Engineer: What is the target?

Analyst: An archaeal protein containing a DUF211 domain, possibly represented here by that domain alone. The site covers several of its strands and neighbouring loops, along with one side of a helix.

Engineer: Here is the target sequence: MAKILKIVLDILKPSEKLSSSDLVSMLVDVKGTDIVDLKVDEVDKKVETVSVVIEGSDLDLQKIQDVIAKSGASLHSIDQIKAKGNQENV

And the starting design, an 88-residue minibinder: GKEELIKEIEELIERIEEFYEENGIEYYKDKMEEPGIAEFESYIPVGFDAFKVKVKELKKMSEDDLELRLAMLRAFFRRLKEKWRELQ

Here is the predicted structure of the unmutated complex.
Amino acid sequence: MAKILKIVLDILKPSEKLSSSDLVSMLVDVKGTDIVDLKVDEVDKKVETVSVVIEGSDLDLQKIQDVIAKSGASLHSIDQIKAKGNQENV
Amino acid sequence: GKEELIKEIEELIERIEEFYEENGIEYYKDKMEEPGIAEFESYIPVGFDAFKVKVKELKKMSEDDLELRLAMLRAFFRRLKEKWRELQ
């Protein structure tokens, strides 16, 4: 089975109710996730747009989406997915 | 008030749906479940479904939560238009 190694996400988050550090902490705790890199792109009064790069050995995209929804943030788009093919599957 | 906020949210959802239809934008999450794709370089605007709630659920929300949802939805639409235009 293909393994997802990198995902780039565009996320909208509440400015005051959800800190960027809390969102990063929630995402990095997902099994299979090694690194989460968040960059704030735009700041409005109530909403921030953040770019999040997630790297790991076997990323769980569905669980990552579930965590984002639970945090109060909203996934806008998936801007990049990088996966490794199954070279050893026999 | 809450009734005005709910009406604004509903109208904005309809406007975004019209934008998707007018531009032929696909937002099916099933396309993201195709294994074997080595690298995805195209924009996939998958988040709109989370904003599509029934009026019954909106009426349960506080005024502050409705204001936040409207702000989030407005930011979503602005970002959608920006990113879609850049891809054309």

How do they meet?

Analyst: All structures and binding changes here come from computational prediction, with nothing measured in a lab. The binder's helix 2 and the loop after it form backbone hydrogen bonds along the target's H76 to A83. Binder helix 4 covers the target's L12 and V47, with salt bridges on either side. Each candidate is compared with the working design, the best so far.

Engineer: Do I44->V and E67->L improve complementarity with the target?

Analyst: No, predicted binding is about the same, so neither is kept. The shorter valine loses loop position 44's backbone hydrogen bond to target I78, and leucine in helix 4 gives up a salt bridge to target K46. Neither contact seems essential.

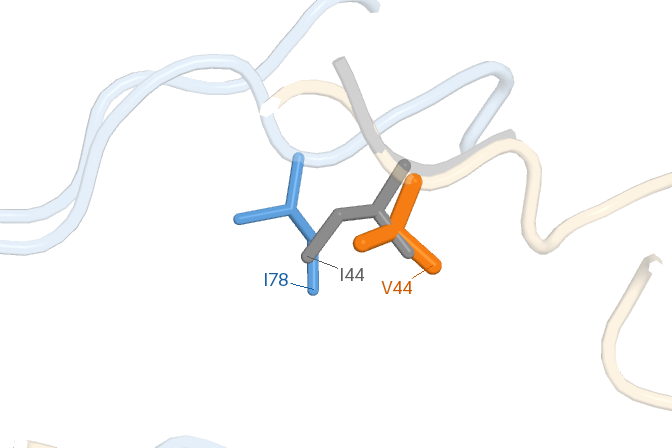
I44->V beside target I78, with the old side chain gray, the new one orange and target residues blue. These views use one predicted model apiece and draw its polar contacts as dashes; a bond that most other predictions lack is treated as absent in the text.

Engineer: Do I44->N and K54->P impair binding?

Analyst: No, they improve predicted binding, and both enter the working design. N44 keeps the backbone bond to target I78 and also rests against it, while loop position 54 makes no lasting contact before or after. Binder R79 gains salt bridges to target D41 and E42 as binder R78 loses its own to E42. The credit can't be divided between the substitutions.

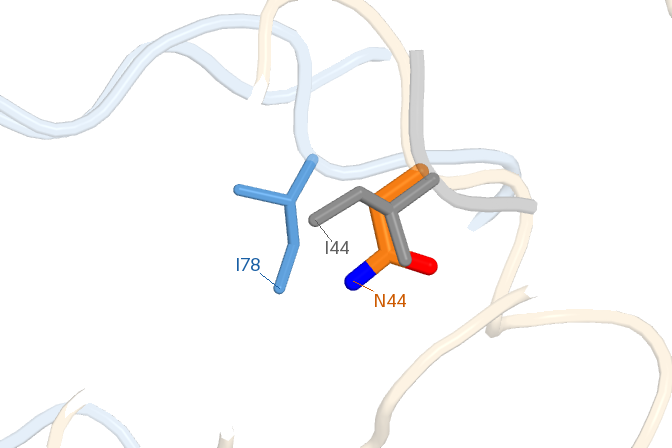
I44->N beside target I78.

Engineer: Assume S42->N, N44->T and R79->Y are introduced. Is binding predicted to drop?

Analyst: Yes, sharply, and no reliable bound arrangement emerges. In the working design, binder loop residues S42 and N44 lie by target I78, and R79 in helix 4 pairs with the target's acidic D10, D41 and E42. Tyrosine can't supply that positive charge, a plausible cause, though the loop substitutions may contribute.

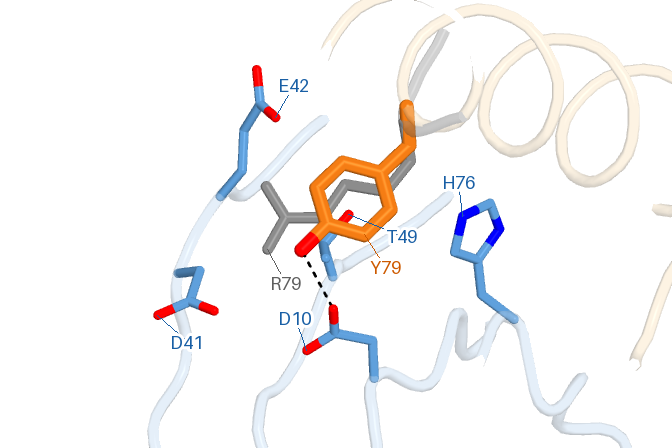
R79->Y with target D10, D41, E42, T49 and H76.

Engineer: Would N44->I, A75->L and L80->S make the binder worse or better?

Analyst: Better, in the prediction, and all three are carried forward. In helix 4, alanine 75 reaches only target V47, whereas leucine also reaches L12 and T49, probably filling a largely nonpolar space. Binder K31 also engages target Q62, Q65 and D66. These gains may outweigh I44 losing the backbone bond to target I78 and the smaller S80 only grazing target H76.

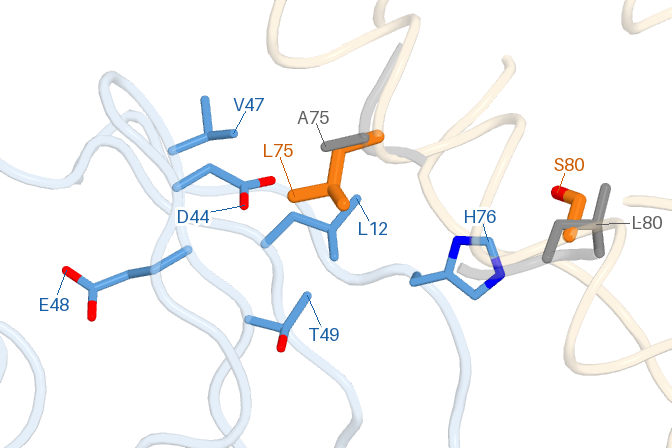
A75->L and L80->S with target L12, D44, V47, E48, T49 and H76.

Engineer: Is the binder improved by K31->A and M32->R?

Analyst: It appears not; predicted binding worsens. Both sit in a loop facing the target's helix. Alanine touches target L61 and Q65 but loses lysine's salt bridge to D66. Arginine meets only target Q62, giving up methionine's contact with L61 and I78, nonpolar residues that presumably suit a charged side chain poorly.

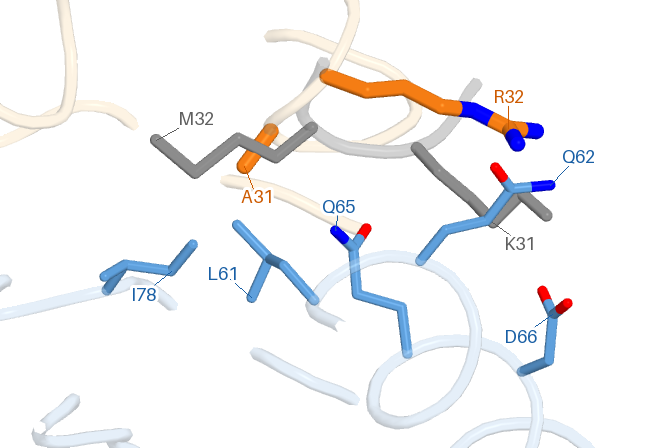
K31->A and M32->R with target L61, Q62, Q65, D66 and I78.

Engineer: Do K31->M and F51->L give a better fit to the target?

Analyst: No, modelled binding worsens. M31 nestles among the target's L9, L61, I64, L75 and I78, but the salt bridge to D66 goes, and binder M32 loses its backbone bonds to the target helix. In the loop at 51, leucine only brushes target S74, where phenylalanine packs. Extra nonpolar contact doesn't guarantee a gain.

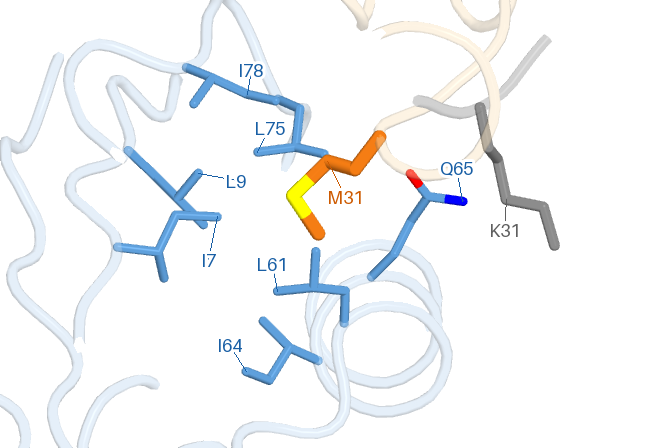
K31->M, with the old binder laid onto the new pose, among target L9, L61, I64, Q65, L75 and I78.

Engineer: Do M72->Q and R79->K weaken binding?

Analyst: Yes, the prediction shows a large loss. Within helix 4, K79 retains arginine's contacts, including the salt bridge to target D10. Q72 keeps target V47 and bonds to the backbone of target G72, but loses methionine's hold on L12, K13, P14 and A73. That suggests a polar amide suits this patch poorly, although lysine may share the blame.

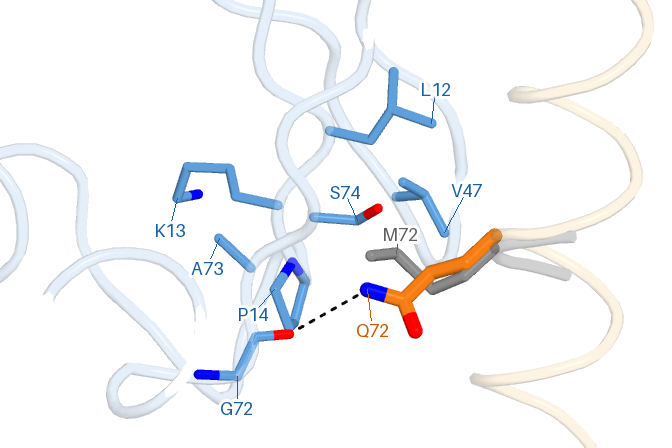
M72->Q with target L12, K13, P14, V47, G72 and A73.

Engineer: Suppose K31->N, E67->D and F76->Y go in. Is binding expected to fall?

Analyst: Yes, it's predicted to fall. In helix 4, D67 preserves the salt bridge to target K46, and Y76 meets target L12 and H76 just as phenylalanine does. The visible loss is in the loop: neutral N31 leaves target Q62, Q65 and D66, and binder M32 slips off target L61 and I78.

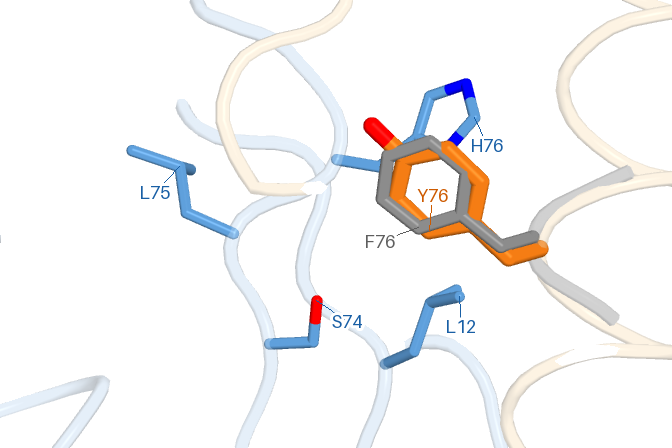
F76->Y with target L12, S74, L75 and H76.

Engineer: Would F76->W and E86->A help or hurt?

Analyst: They help predicted binding, and both join the working design. Tryptophan's larger ring system keeps target L12 and H76 and extends to S74 and L75. Position 86, further along helix 4, has no stable contact either way. The broader aromatic cover is the likelier reason, though the two are only assessed together.

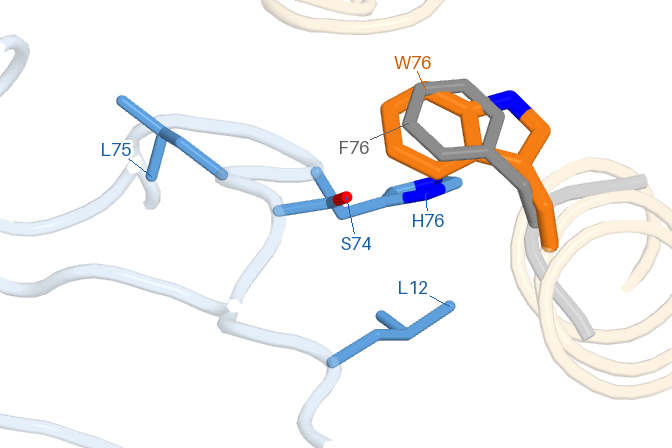
F76->W with target L12, S74, L75 and H76.

Engineer: Is the binder improved by I44->N, F51->T and L75->M?

Analyst: Apparently not; computed binding worsens. N44 regains the backbone bond to target I78, and M75 covers much the same ground as leucine, trading target E48 for D44. But the small T51 leaves target S74, and binder K31 loses target D66. Asparagine at 44 features in both a gain and a loss, so its value is unsettled.

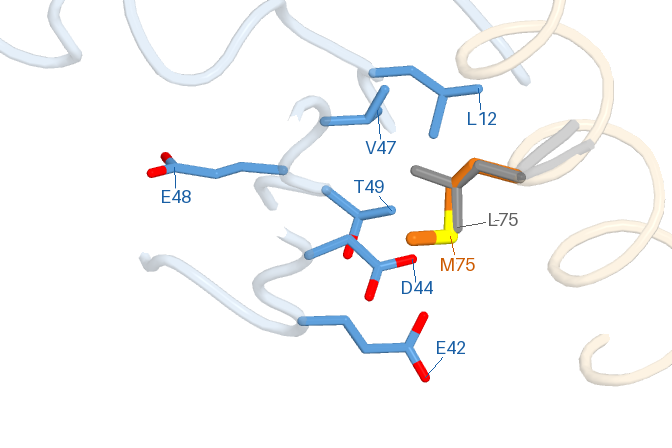
L75->M with target L12, E42, D44, V47, E48 and T49.

Engineer: Do K31->H, F40->M and W76->K improve complementarity?

Analyst: No, predicted binding is far worse. H31 loses the target helix. In binder helix 2, phenylalanine 40 spans target I78 through I81, while methionine holds only those two isoleucines. K76 hydrogen-bonds to target H76 and still touches L12, but loses S74 and L75. Flexible chains seem poor replacements for these broad rings.

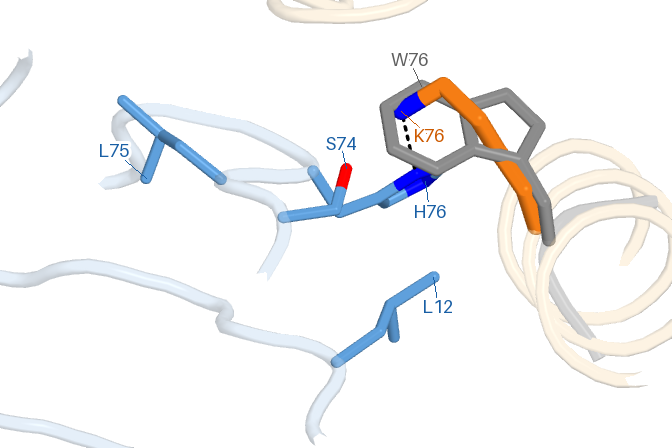
W76->K with target L12, S74, L75 and H76.

Engineer: Do Y43->H and I44->M impair binding?

Analyst: Yes, severely, according to the prediction. Binder Y43 both leans on and hydrogen-bonds to target H76, and the shorter histidine does neither. M44 only skims target H76 and S77, like isoleucine. Binder M32 also loses target L61. Of the two loop substitutions, removing tyrosine looks the costlier.

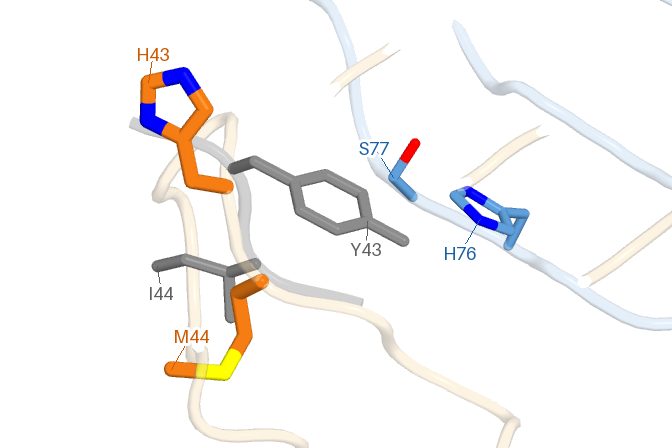
Y43->H and I44->M with target H76 and S77.

Engineer: Assume E33->W and P45->Y are introduced. Is binding predicted to drop?

Analyst: Yes, steeply. Local contacts explain little: binder E33 hardly meets target L61 and Q62, W33 finds no lasting partner, and position 45 grazes target H76 either way. Binder K31 does lose target D66, so the bulky rings, or the loss of proline's rigidity, may reshape these loops.

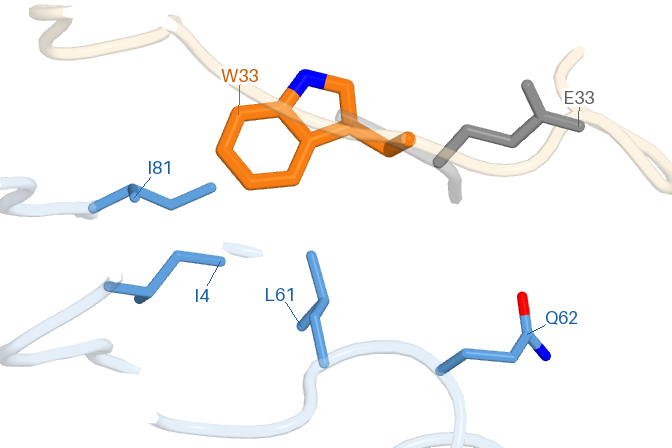
E33->W with target I4, L61, Q62 and I81.

Engineer: Would F40->L, P45->A and F51->H make binding worse or better?

Analyst: Much worse, as modelled. Of phenylalanine's partners from target I78 to I81, L40 keeps only I81. A45 stays at the margin, and H51 swaps packing on target S74 for a hydrogen bond. Binder Y43 also loses its bond to target H76. The new polar contact apparently can't offset these losses.

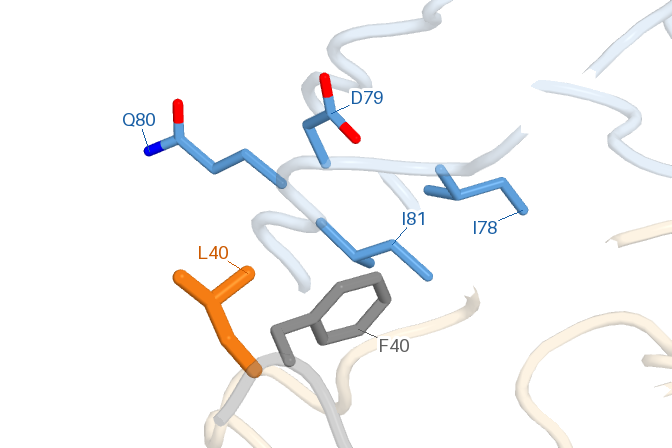
F40->L with target I78, D79, Q80 and I81.

Engineer: Is the binder improved by V46->E, R78->K and E82->P?

Analyst: It appears not; predicted binding falls a long way. E46 keeps the loop's backbone bond to target H76 but puts a charge against target L75 and I78. K78 retains the salt bridge to target E42. P82 removes a like charge near that same glutamate, yet proline tends to break helices and may distort helix 4.

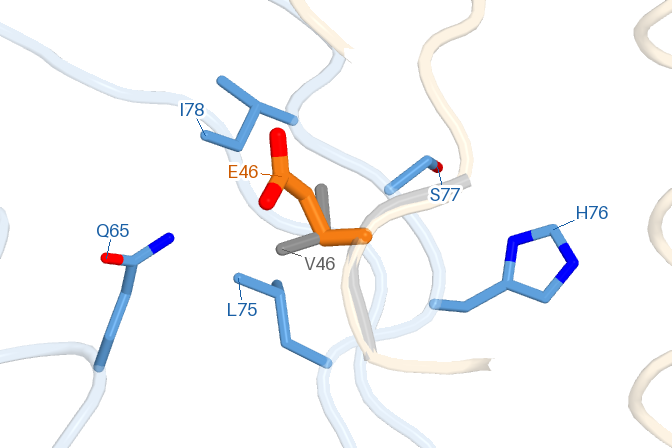
V46->E with target Q65, L75, H76, S77 and I78.

Engineer: Do K31->E and E33->N improve the fit?

Analyst: No, predicted binding worsens. Neither new residue holds the target, and binder M32 loses target L61 and its backbone bonds to Q62 and Q65. Position 33 contributes little contact to begin with, so the likelier cause is glutamate replacing the positive partner of the target's acidic D66.

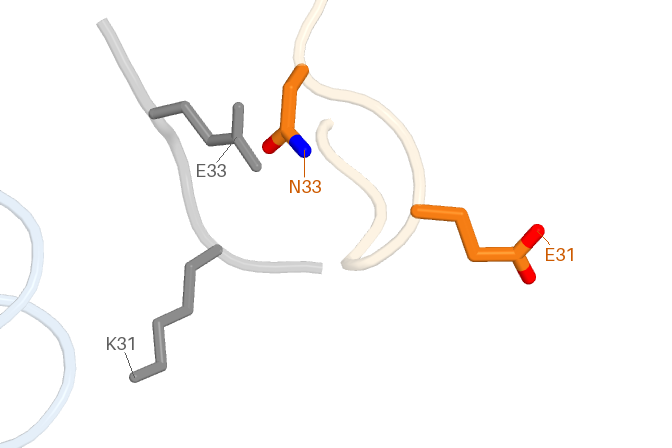
K31->E and E33->N, with the old binder laid onto the new pose and no target residue near enough to draw.

Engineer: Do G47->S and R78->H impair binding?

Analyst: Yes, the predicted loss is large. Binder G47 makes a backbone hydrogen bond to target L75 that serine loses, perhaps because the loop needs glycine's conformational freedom. In helix 4, the shorter, mostly neutral histidine gives up arginine's salt bridge to target E42. Either loss could matter.

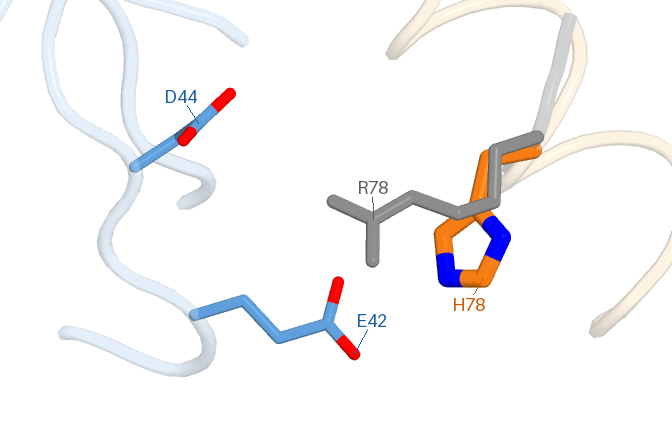
R78->H with target E42 and D44.

Engineer: Suppose G47->M and W76->H go in. Is binding expected to fall?

Analyst: Yes, it's predicted to fall heavily. Like serine, methionine at 47 loses the backbone bond to target L75. The binder's new histidine hydrogen-bonds to target H76 and keeps L12, but its smaller ring leaves target S74 and L75 uncovered. Both substitutions seem to loosen the same stretch of target strand.

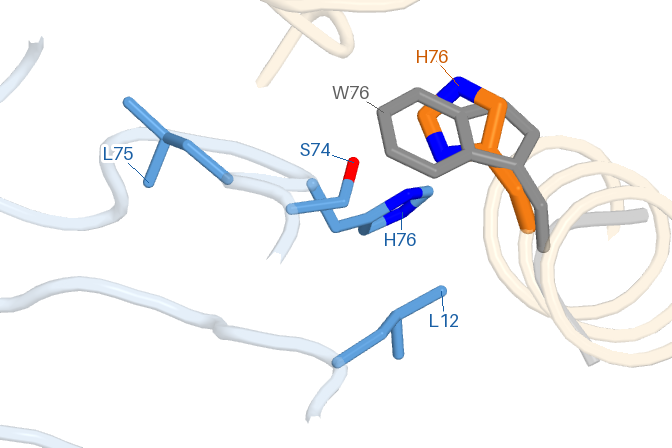
W76->H with target L12, S74, L75 and H76.

Engineer: Would K31->Y, M32->D and W76->Y leave the binder worse or better?

Analyst: Far worse, in the prediction. Y31 moves onto target I78 and I81, giving up the salt bridge to D66. The short, charged D32 loses methionine's packing on target L61, Q65 and I78. Y76 bonds to the backbone of target H76 but misses S74 and L75. The lost salt bridge and packing probably both count.

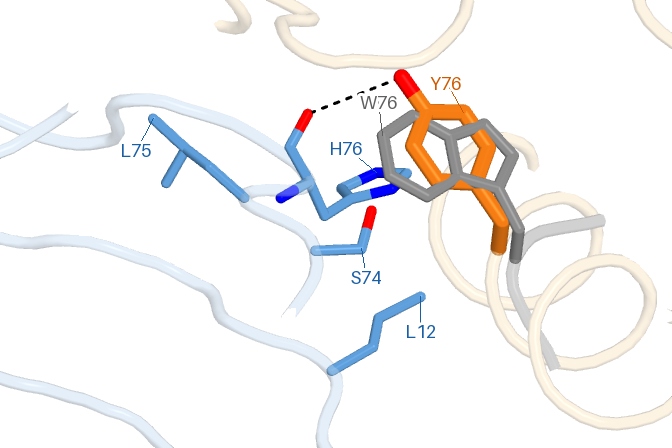
W76->Y with target L12, S74, L75 and H76.

Engineer: Which design comes out best overall?

Analyst: The one carrying K54->P, A75->L, F76->W, L80->S and E86->A, with position 44 back at isoleucine. It is predicted to bind far better than the starting design, with a confidently modelled interface. Its sequence is: GKEELIKEIEELIERIEEFYEENGIEYYKDKMEEPGIAEFESYIPVGFDAFKVPVKELKKMSEDDLELRLAMLRLWFRRSKEKWRALQ

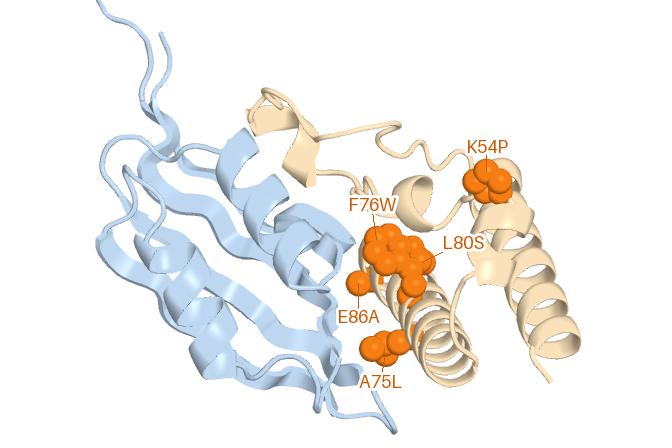
The final complex, with the target pale blue, the binder pale orange and side chains that differ from the start as orange spheres.

Engineer: So what does this target want from a binder?

Analyst: The predictions favor a nonpolar centre on helix 4, with binder M72, L75 and W76 covering the surface around target L12 and V47, and tryptophan reaching S74 and L75. Beside it they favor positive side chains: binder R78, R79 and K83 facing the target's E42, D10 and D79.

Along the target strand from S74 to I81, they favor aromatic rings at binder positions 40, 43 and 51, with V46 and G47 supplying backbone hydrogen bonds. At the target helix, they favor binder K31 opposite D66 and the nonpolar M32 against L61. Binder positions 44 and 67 look more tolerant.

They disfavor removing the positive charge at binder 31, putting charged or polar residues at 32, 46 or 72, shrinking the aromatic rings, replacing G47, and placing proline in helix 4. Bulky additions at the edges of the loops also fare poorly. Because every candidate combines substitutions, each of these single-position preferences remains an inference.